# A helical minibinder against ribonuclease P protein component 1

The target is ribonuclease P protein component 1 from Thermoprotei, or possibly one domain of it. Its site is built mostly from strands, with isoleucines and valines set among charged side chains.

Target sequence: MRHTRRNIFYHELIGLRIKIIEYPDKSLVGLTGLVIDETQKTLLIETNSGRRVRVLKANGVFQFMLPNKEKVIIRGVQILGRPEDRLKNIVR

Starting binder, 86 residues: QSAPERFIDALFKVMEENKEEAGGLFRKDFRLLGNMLKSVQAEVKRMLKENGPDKSLERYADREFNKIVALINKIMEKIEEAKRNQ

Modelled complex:
Amino acid sequence: MRHTRRNIFYHELIGLRIKIIEYPDKSLVGLTGLVIDETQKTLLIETNSGRRVRVLKANGVFQFMLPNKEKVIIRGVQILGRPEDRLKNIVR
Amino acid sequence: QSAPERFIDALFKVMEENKEEAGGLFRKDFRLLGNMLKSVQAEVKRMLKENGPDKSLERYADREFNKIVALINKIMEKIEEAKRNQ
């Protein structure tokens, strides 16, 4: 299993299911879907209906579902940057 | 309503949803989490009233939200483990 609660910060987020826990645009709170793209500052989420929504990482709180069905709550500021850059931001 | 206050409210909601999912399990953990949320909420309100949003509030919120999120994730792991043992 490449993704765990402890190492999610080091792995790319594409392919994980996500729920928006908090975001400035309240119409997006509670939205669930699949992360289909990740940039340094954004996540692109596709819902089951095919709706695609791009969100800023820094402005939100997210819940990810790991491949092993475990859930993790992450503040979007903790996942700014690409996976390799996130490794540099986390105290070793 | 400020960003730290919105985050606190969202974390209270996450706590309540997981409390319901836990079905009465882990009461001490949820009591600790609830007390942490209430304490941080009070301090955020106090800091906003005294100084408004500033670097001190930002640093305080960052530290406390990290602790709260870590505890939430630990509780969620316990709930999932309990479900696997059913």

The binder's first helix lies against target Glu22, Val61 and Ile73, while its third follows the target from Glu70 to Arg75. All structures and binding outcomes here come from computation, and none has been measured. Each variant makes one replacement in the parent sequence, the best design up to that point.

## A binder loop and the charged rim

Pro53→Leu alters a binder loop residue with no lasting target contact. If it is introduced, predicted binding is severely impaired, and no reliable pose emerges. The contacts offer no explanation, though proline may shape the turn that positions helix 3.

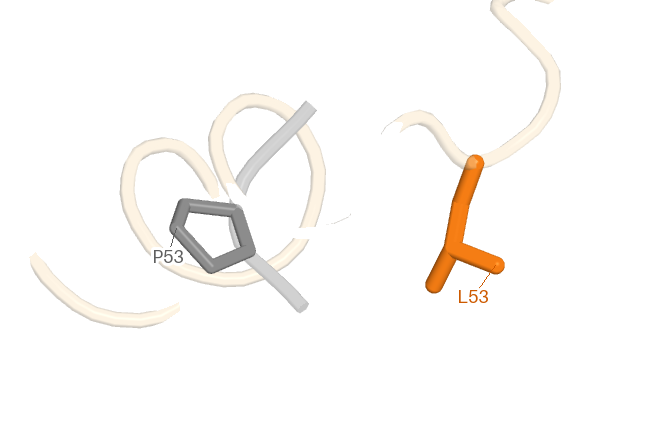
Pro53→Leu overlaid on the parent pose, old side chain gray and new orange, with no target residue (blue in other close-ups) near enough to draw. Dashes in these pictures mark polar contacts in a single prediction; the text goes by what most predictions agree on, which may be fewer bonds.

Glu80→Arg reverses a charge on helix 3, where the glutamate rests against the like-charged target Glu70 and hydrogen-bonds to the backbone of target Lys71. When this is modeled, the complex is strongly destabilized and its geometry becomes uncertain. The backbone bond may matter more than relief from repulsion.

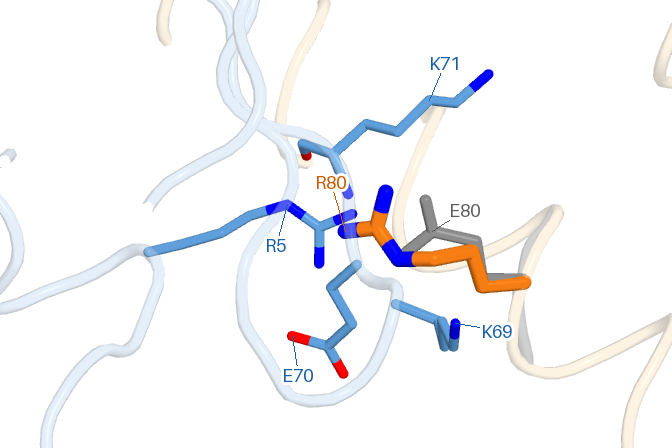
Glu80→Arg overlaid on the parent pose, with target Arg5, Lys69, Glu70 and Lys71.

Arg6→Leu removes a helix 1 charge that pairs with target Glu22 but also lies near target Lys26. With leucine in place, the binder is predicted to fall far behind the parent sequence, and it docks unconvincingly. The salt bridge probably outweighs the nearby like charge.

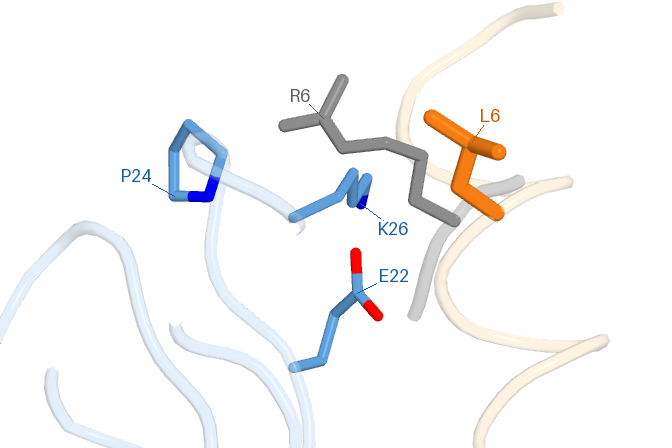
Arg6→Leu beside target Glu22, Pro24 and Lys26.

Glu77→Asp shortens a helix 3 side chain that leans on target Arg5. The predicted outcome is a loss of affinity. Aspartate forms a salt bridge with that arginine, which binder Asn73 now also contacts, but it sits close to target Glu70. That repulsion, or aspartate's lower helix propensity, may outweigh the gains.

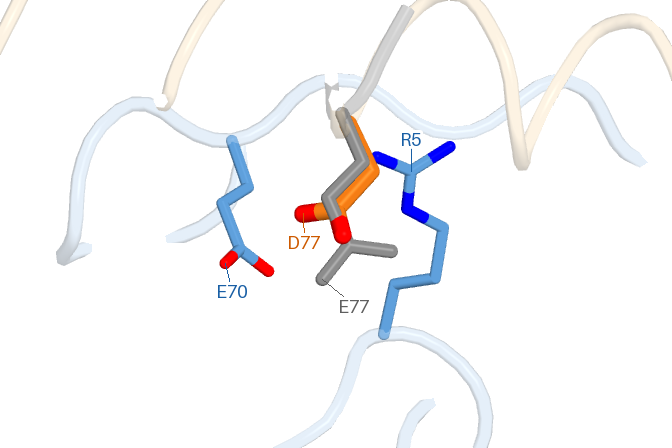
Glu77→Asp with target Arg5 and Glu70.

Ala10→Ile enlarges a helix 1 residue nestled against target Glu22. If isoleucine goes in, computed binding suffers badly, with no well-defined placement on the target. A branched side chain probably cannot fit where the methyl group sits.

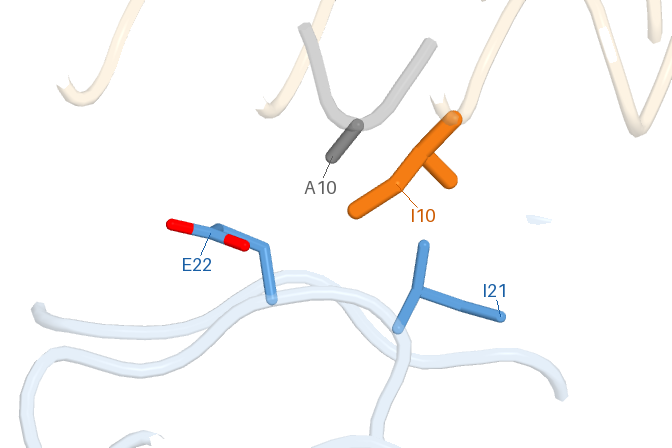
Ala10→Ile next to target Ile21 and Glu22.

## Around the contact face

Lys83→Glu reverses a charge near the end of helix 3, at a position with no persistent target contact. When it is modeled, the complex is stabilized, and this variant becomes the parent sequence. The glutamate finds no partner either; elsewhere, binder Arg6 settles against target Glu22 and binder Asn66 loses its hydrogen bond to target Gln78. A more negative binder may suit this basic target at longer range.

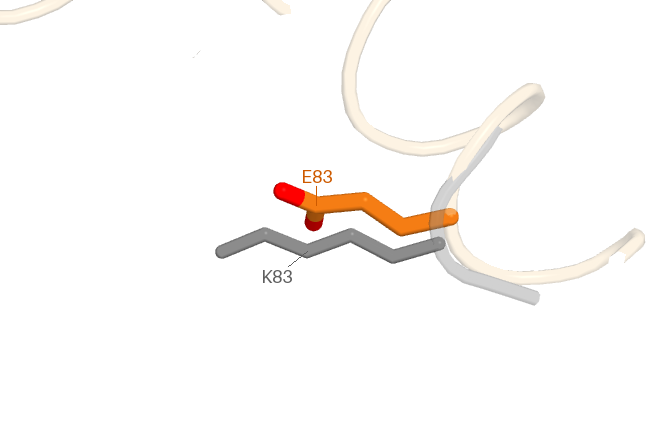
Lys83→Glu, with no target residue close enough to show.

Lys28→Asp makes a similar reversal on helix 2, also clear of the target. With aspartate there, the binder roughly matches the parent sequence in predicted affinity, and the replacement is not kept. It makes no contact itself, although binder Arg84 gains a salt bridge to target Glu70. Any benefit of negative charge seems to depend on location.

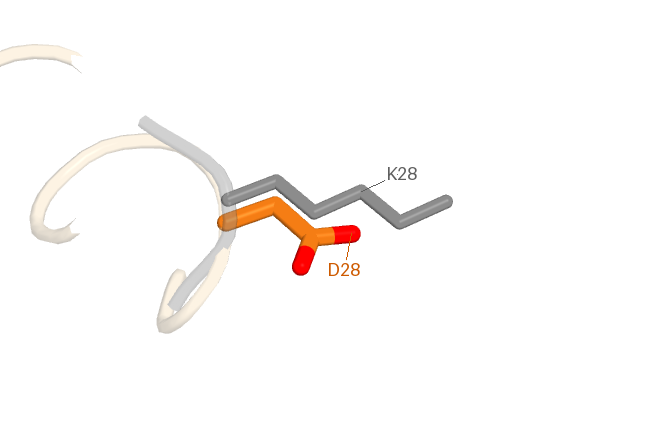
Lys28→Asp, with no target residue within drawing range.

Asn18→Leu puts a hydrophobic side chain at a helix 1 position lacking a regular target partner. The prediction is a large loss of affinity. Leucine also stays off the target, but the salt bridge from binder Glu21 to target Lys71 disappears, perhaps because this end of the helix shifts.

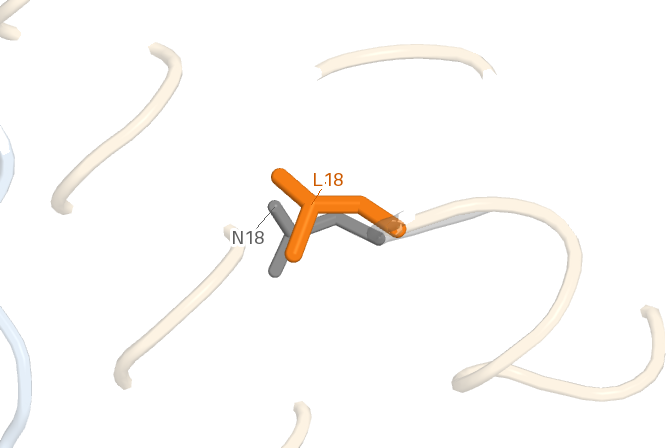
Asn18→Leu, with no target residue near enough to appear.

## Helix 3 along the target strand

Asp62→Ala removes the binder carboxylate that pairs with target Arg75. If this replacement is made, binding is expected to weaken sharply. Alanine only grazes the arginine, so the missing salt bridge is the likely cause.

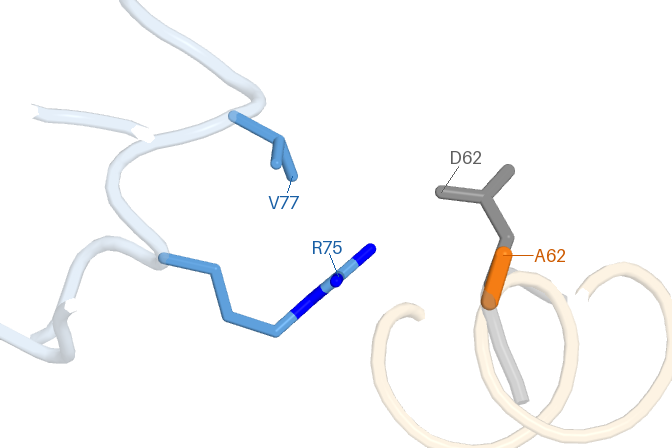
Asp62→Ala with target Arg75 and Val77.

Ile72→Phe enlarges a binder residue that just brushes target Ile73. Once it is modeled, the complex is greatly destabilized, with no dependable arrangement of the partners. The ring may crowd the interface or disturb packing between the binder's helices.

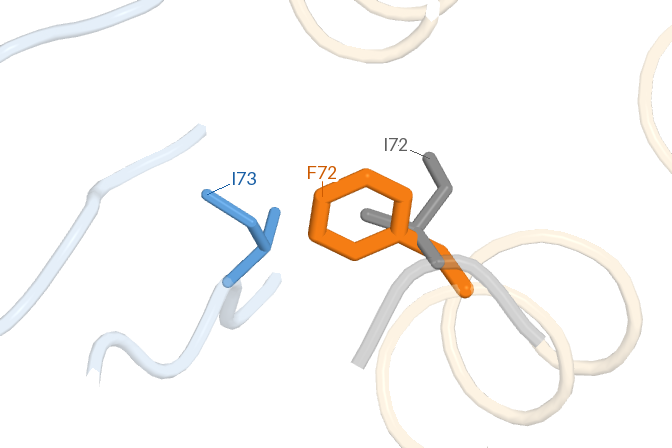
Ile72→Phe beside target Ile73.

Phe65→Trp expands the binder ring that lies against target Arg75. With tryptophan in place, predicted binding is far poorer than for the parent sequence. The indole still covers the arginine, but binder Arg6 loses its packing against target Glu22, so the extra bulk may tilt the binder.

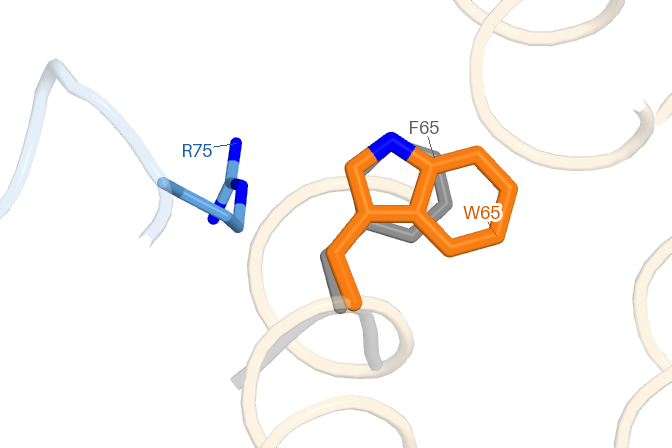
Phe65→Trp against target Arg75.

Met76→Ser cuts back a binder side chain spread across target Lys71, Val72 and Ile73. The computed result is a steep drop in affinity, and the binder has no clear seat. Small, polar serine presumably leaves that nonpolar surface uncovered.

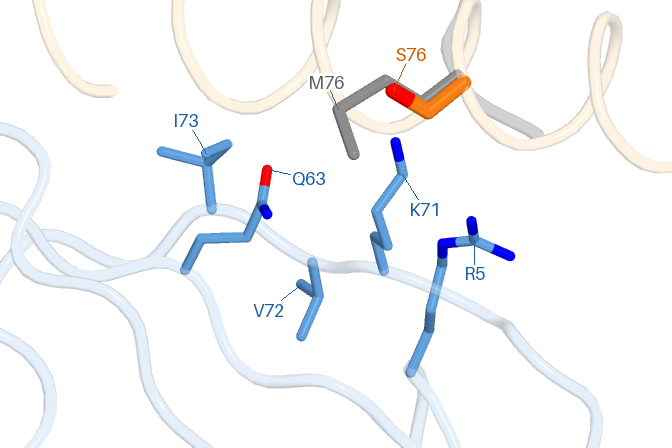
Met76→Ser with target residues including Lys71, Val72 and Ile73.

Asn73→Met replaces a binder residue that touches target Val72 and Ile73, hydrogen-bonds to the latter's backbone, and shares a backbone hydrogen bond with target Arg5. If methionine is introduced, predicted binding deteriorates greatly and the pose cannot be trusted. The strand's backbone probably needs a polar partner, a role methionine cannot fill.

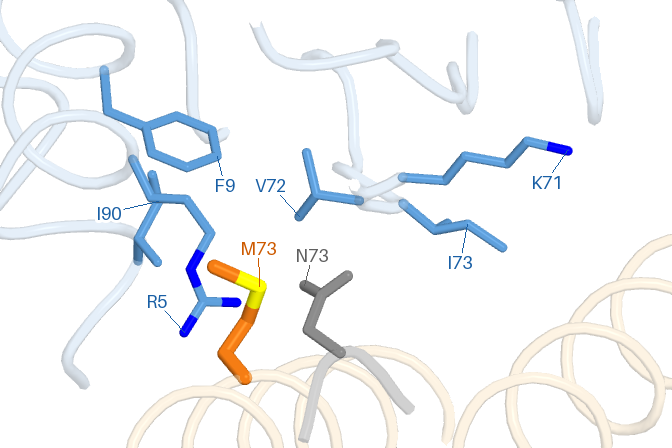
Asn73→Met amid target residues including Arg5, Val72 and Ile73.

## The helix 1 face and the flanks of the site

Phe7→Thr shrinks a helix 1 residue resting on target Glu22 and Val61. When this is modeled, the complex gains stability, and the replacement joins Glu83 in the parent sequence. Threonine makes only glancing contact with those two target residues, so new contacts do not explain the gain. Removing the ring may let the helix sit more comfortably.

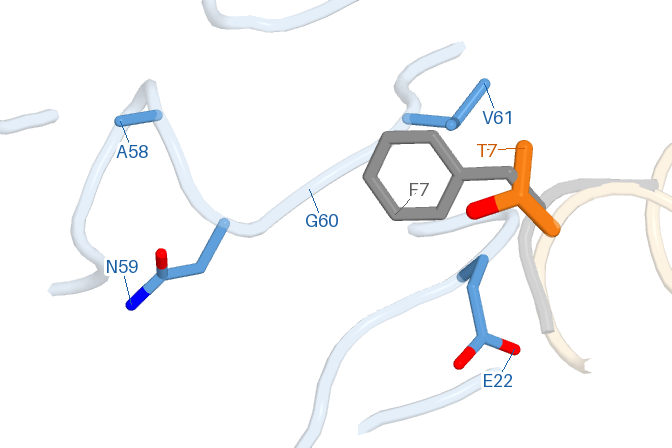
Phe7→Thr with target Glu22 and the stretch from Ala58 to Val61.

Glu17→Tyr changes a helix 1 residue at the edge of contact with target Lys19. With tyrosine there, the binder is predicted to trail the parent sequence by a wide margin, and no credible pose is found. Lost attraction to nearby target lysines, or the ring's bulk, could be responsible.

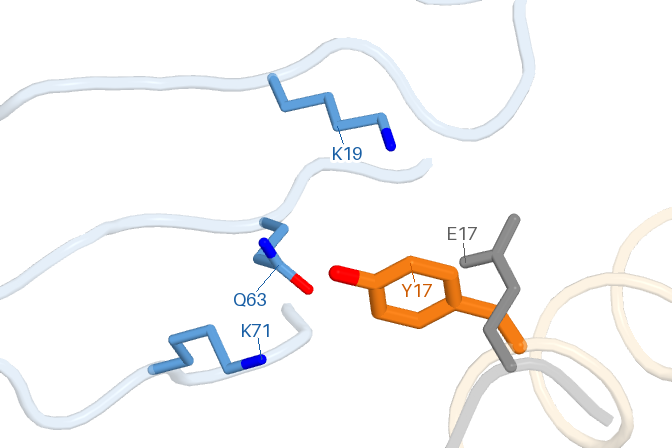
Glu17→Tyr overlaid on the parent pose, with target Lys19, Gln63 and Lys71.

Arg84→Ala trims a helix 3 side chain that only skims target Glu70. Predicted affinity is essentially unchanged, and arginine stays. Alanine holds no target contact, while binder Met76 picks up packing against target Val72. The arginine appears dispensable in this background.

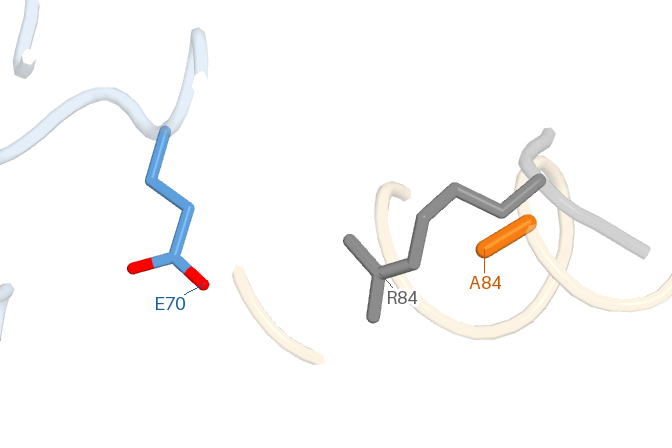
Arg84→Ala near target Glu70.

Leu11→Phe enlarges a helix 1 residue with no sustained target contact. If it is introduced, computed binding improves, and it is carried into the parent sequence. The ring lightly touches target Val61, and binder Met76 gains contact with target Val72. That same gain accompanies Arg84→Ala without benefit, so the ring itself, perhaps through packing within the binder, is the likelier cause.

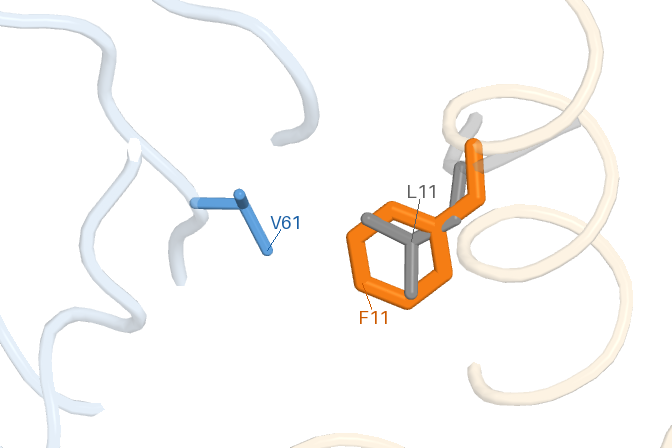
Leu11→Phe near target Val61.

Phe65→Met swaps the helix 3 ring on target Arg75 for a flexible chain. When it is modeled, the complex is about as stable as before, and phenylalanine is retained. Methionine lies along the same arginine, and binder Phe11 presses more fully on target Val61. Taken with the tryptophan result, this suggests that moderate hydrophobic bulk matters more than aromaticity.

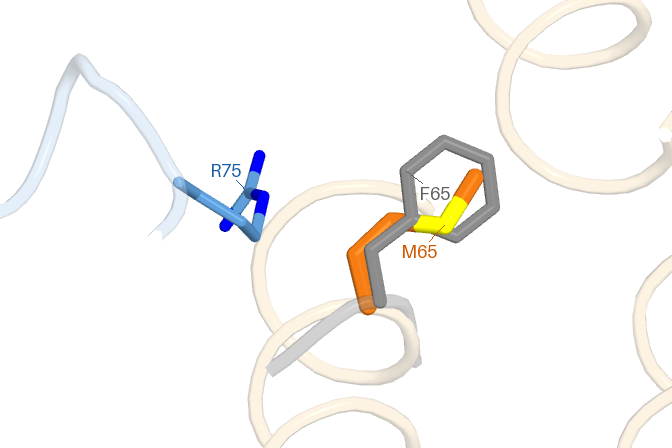
Phe65→Met against target Arg75.

## The interface as a whole

The best design carries Phe7→Thr, Leu11→Phe and Lys83→Glu. It is predicted to bind far better than the starting binder, with a confidently modeled interface.

Final sequence: QSAPERTIDAFFKVMEENKEEAGGLFRKDFRLLGNMLKSVQAEVKRMLKENGPDKSLERYADREFNKIVALINKIMEKIEEAERNQ

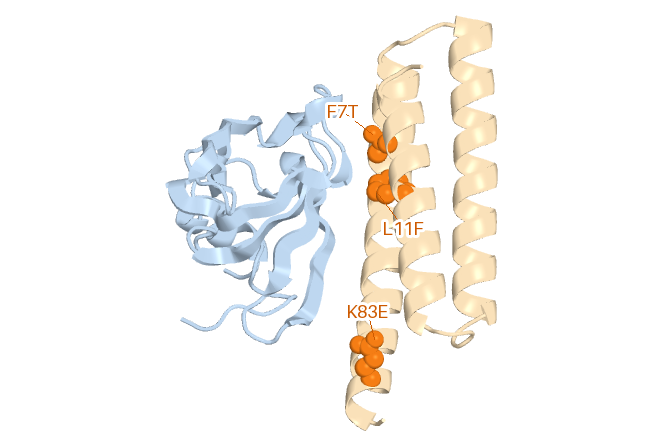
The final complex, target pale blue and binder pale orange, with side chains that differ from the start as orange spheres.

The predictions favor a binder whose third helix meets the target strand with both polar and hydrophobic groups. Target Arg75 takes a carboxylate from binder Asp62, a hydrogen bond from Asn66, and phenylalanine or methionine at position 65. Binder Val14, Val69 and Met76 cover target Ile73, while binder Asn73 and Glu80 hydrogen-bond to the strand's backbone. Of these, positions 14, 66 and 69 are supported by contacts alone, since no variant tests them.

On helix 1, the models favor Arg6 paired with target Glu22, an intact bridge from Glu21 to target Lys71, a small residue at 10, threonine at 7 and phenylalanine at 11. Off the contact face, they prefer glutamate to lysine at binder position 83. They argue against added bulk at binder positions 10, 17, 65 and 72, shorter side chains at 76 and 77, stripping out the polar anchors, and putting leucine in place of Asn18 or Pro53, even though neither holds a contact with the target.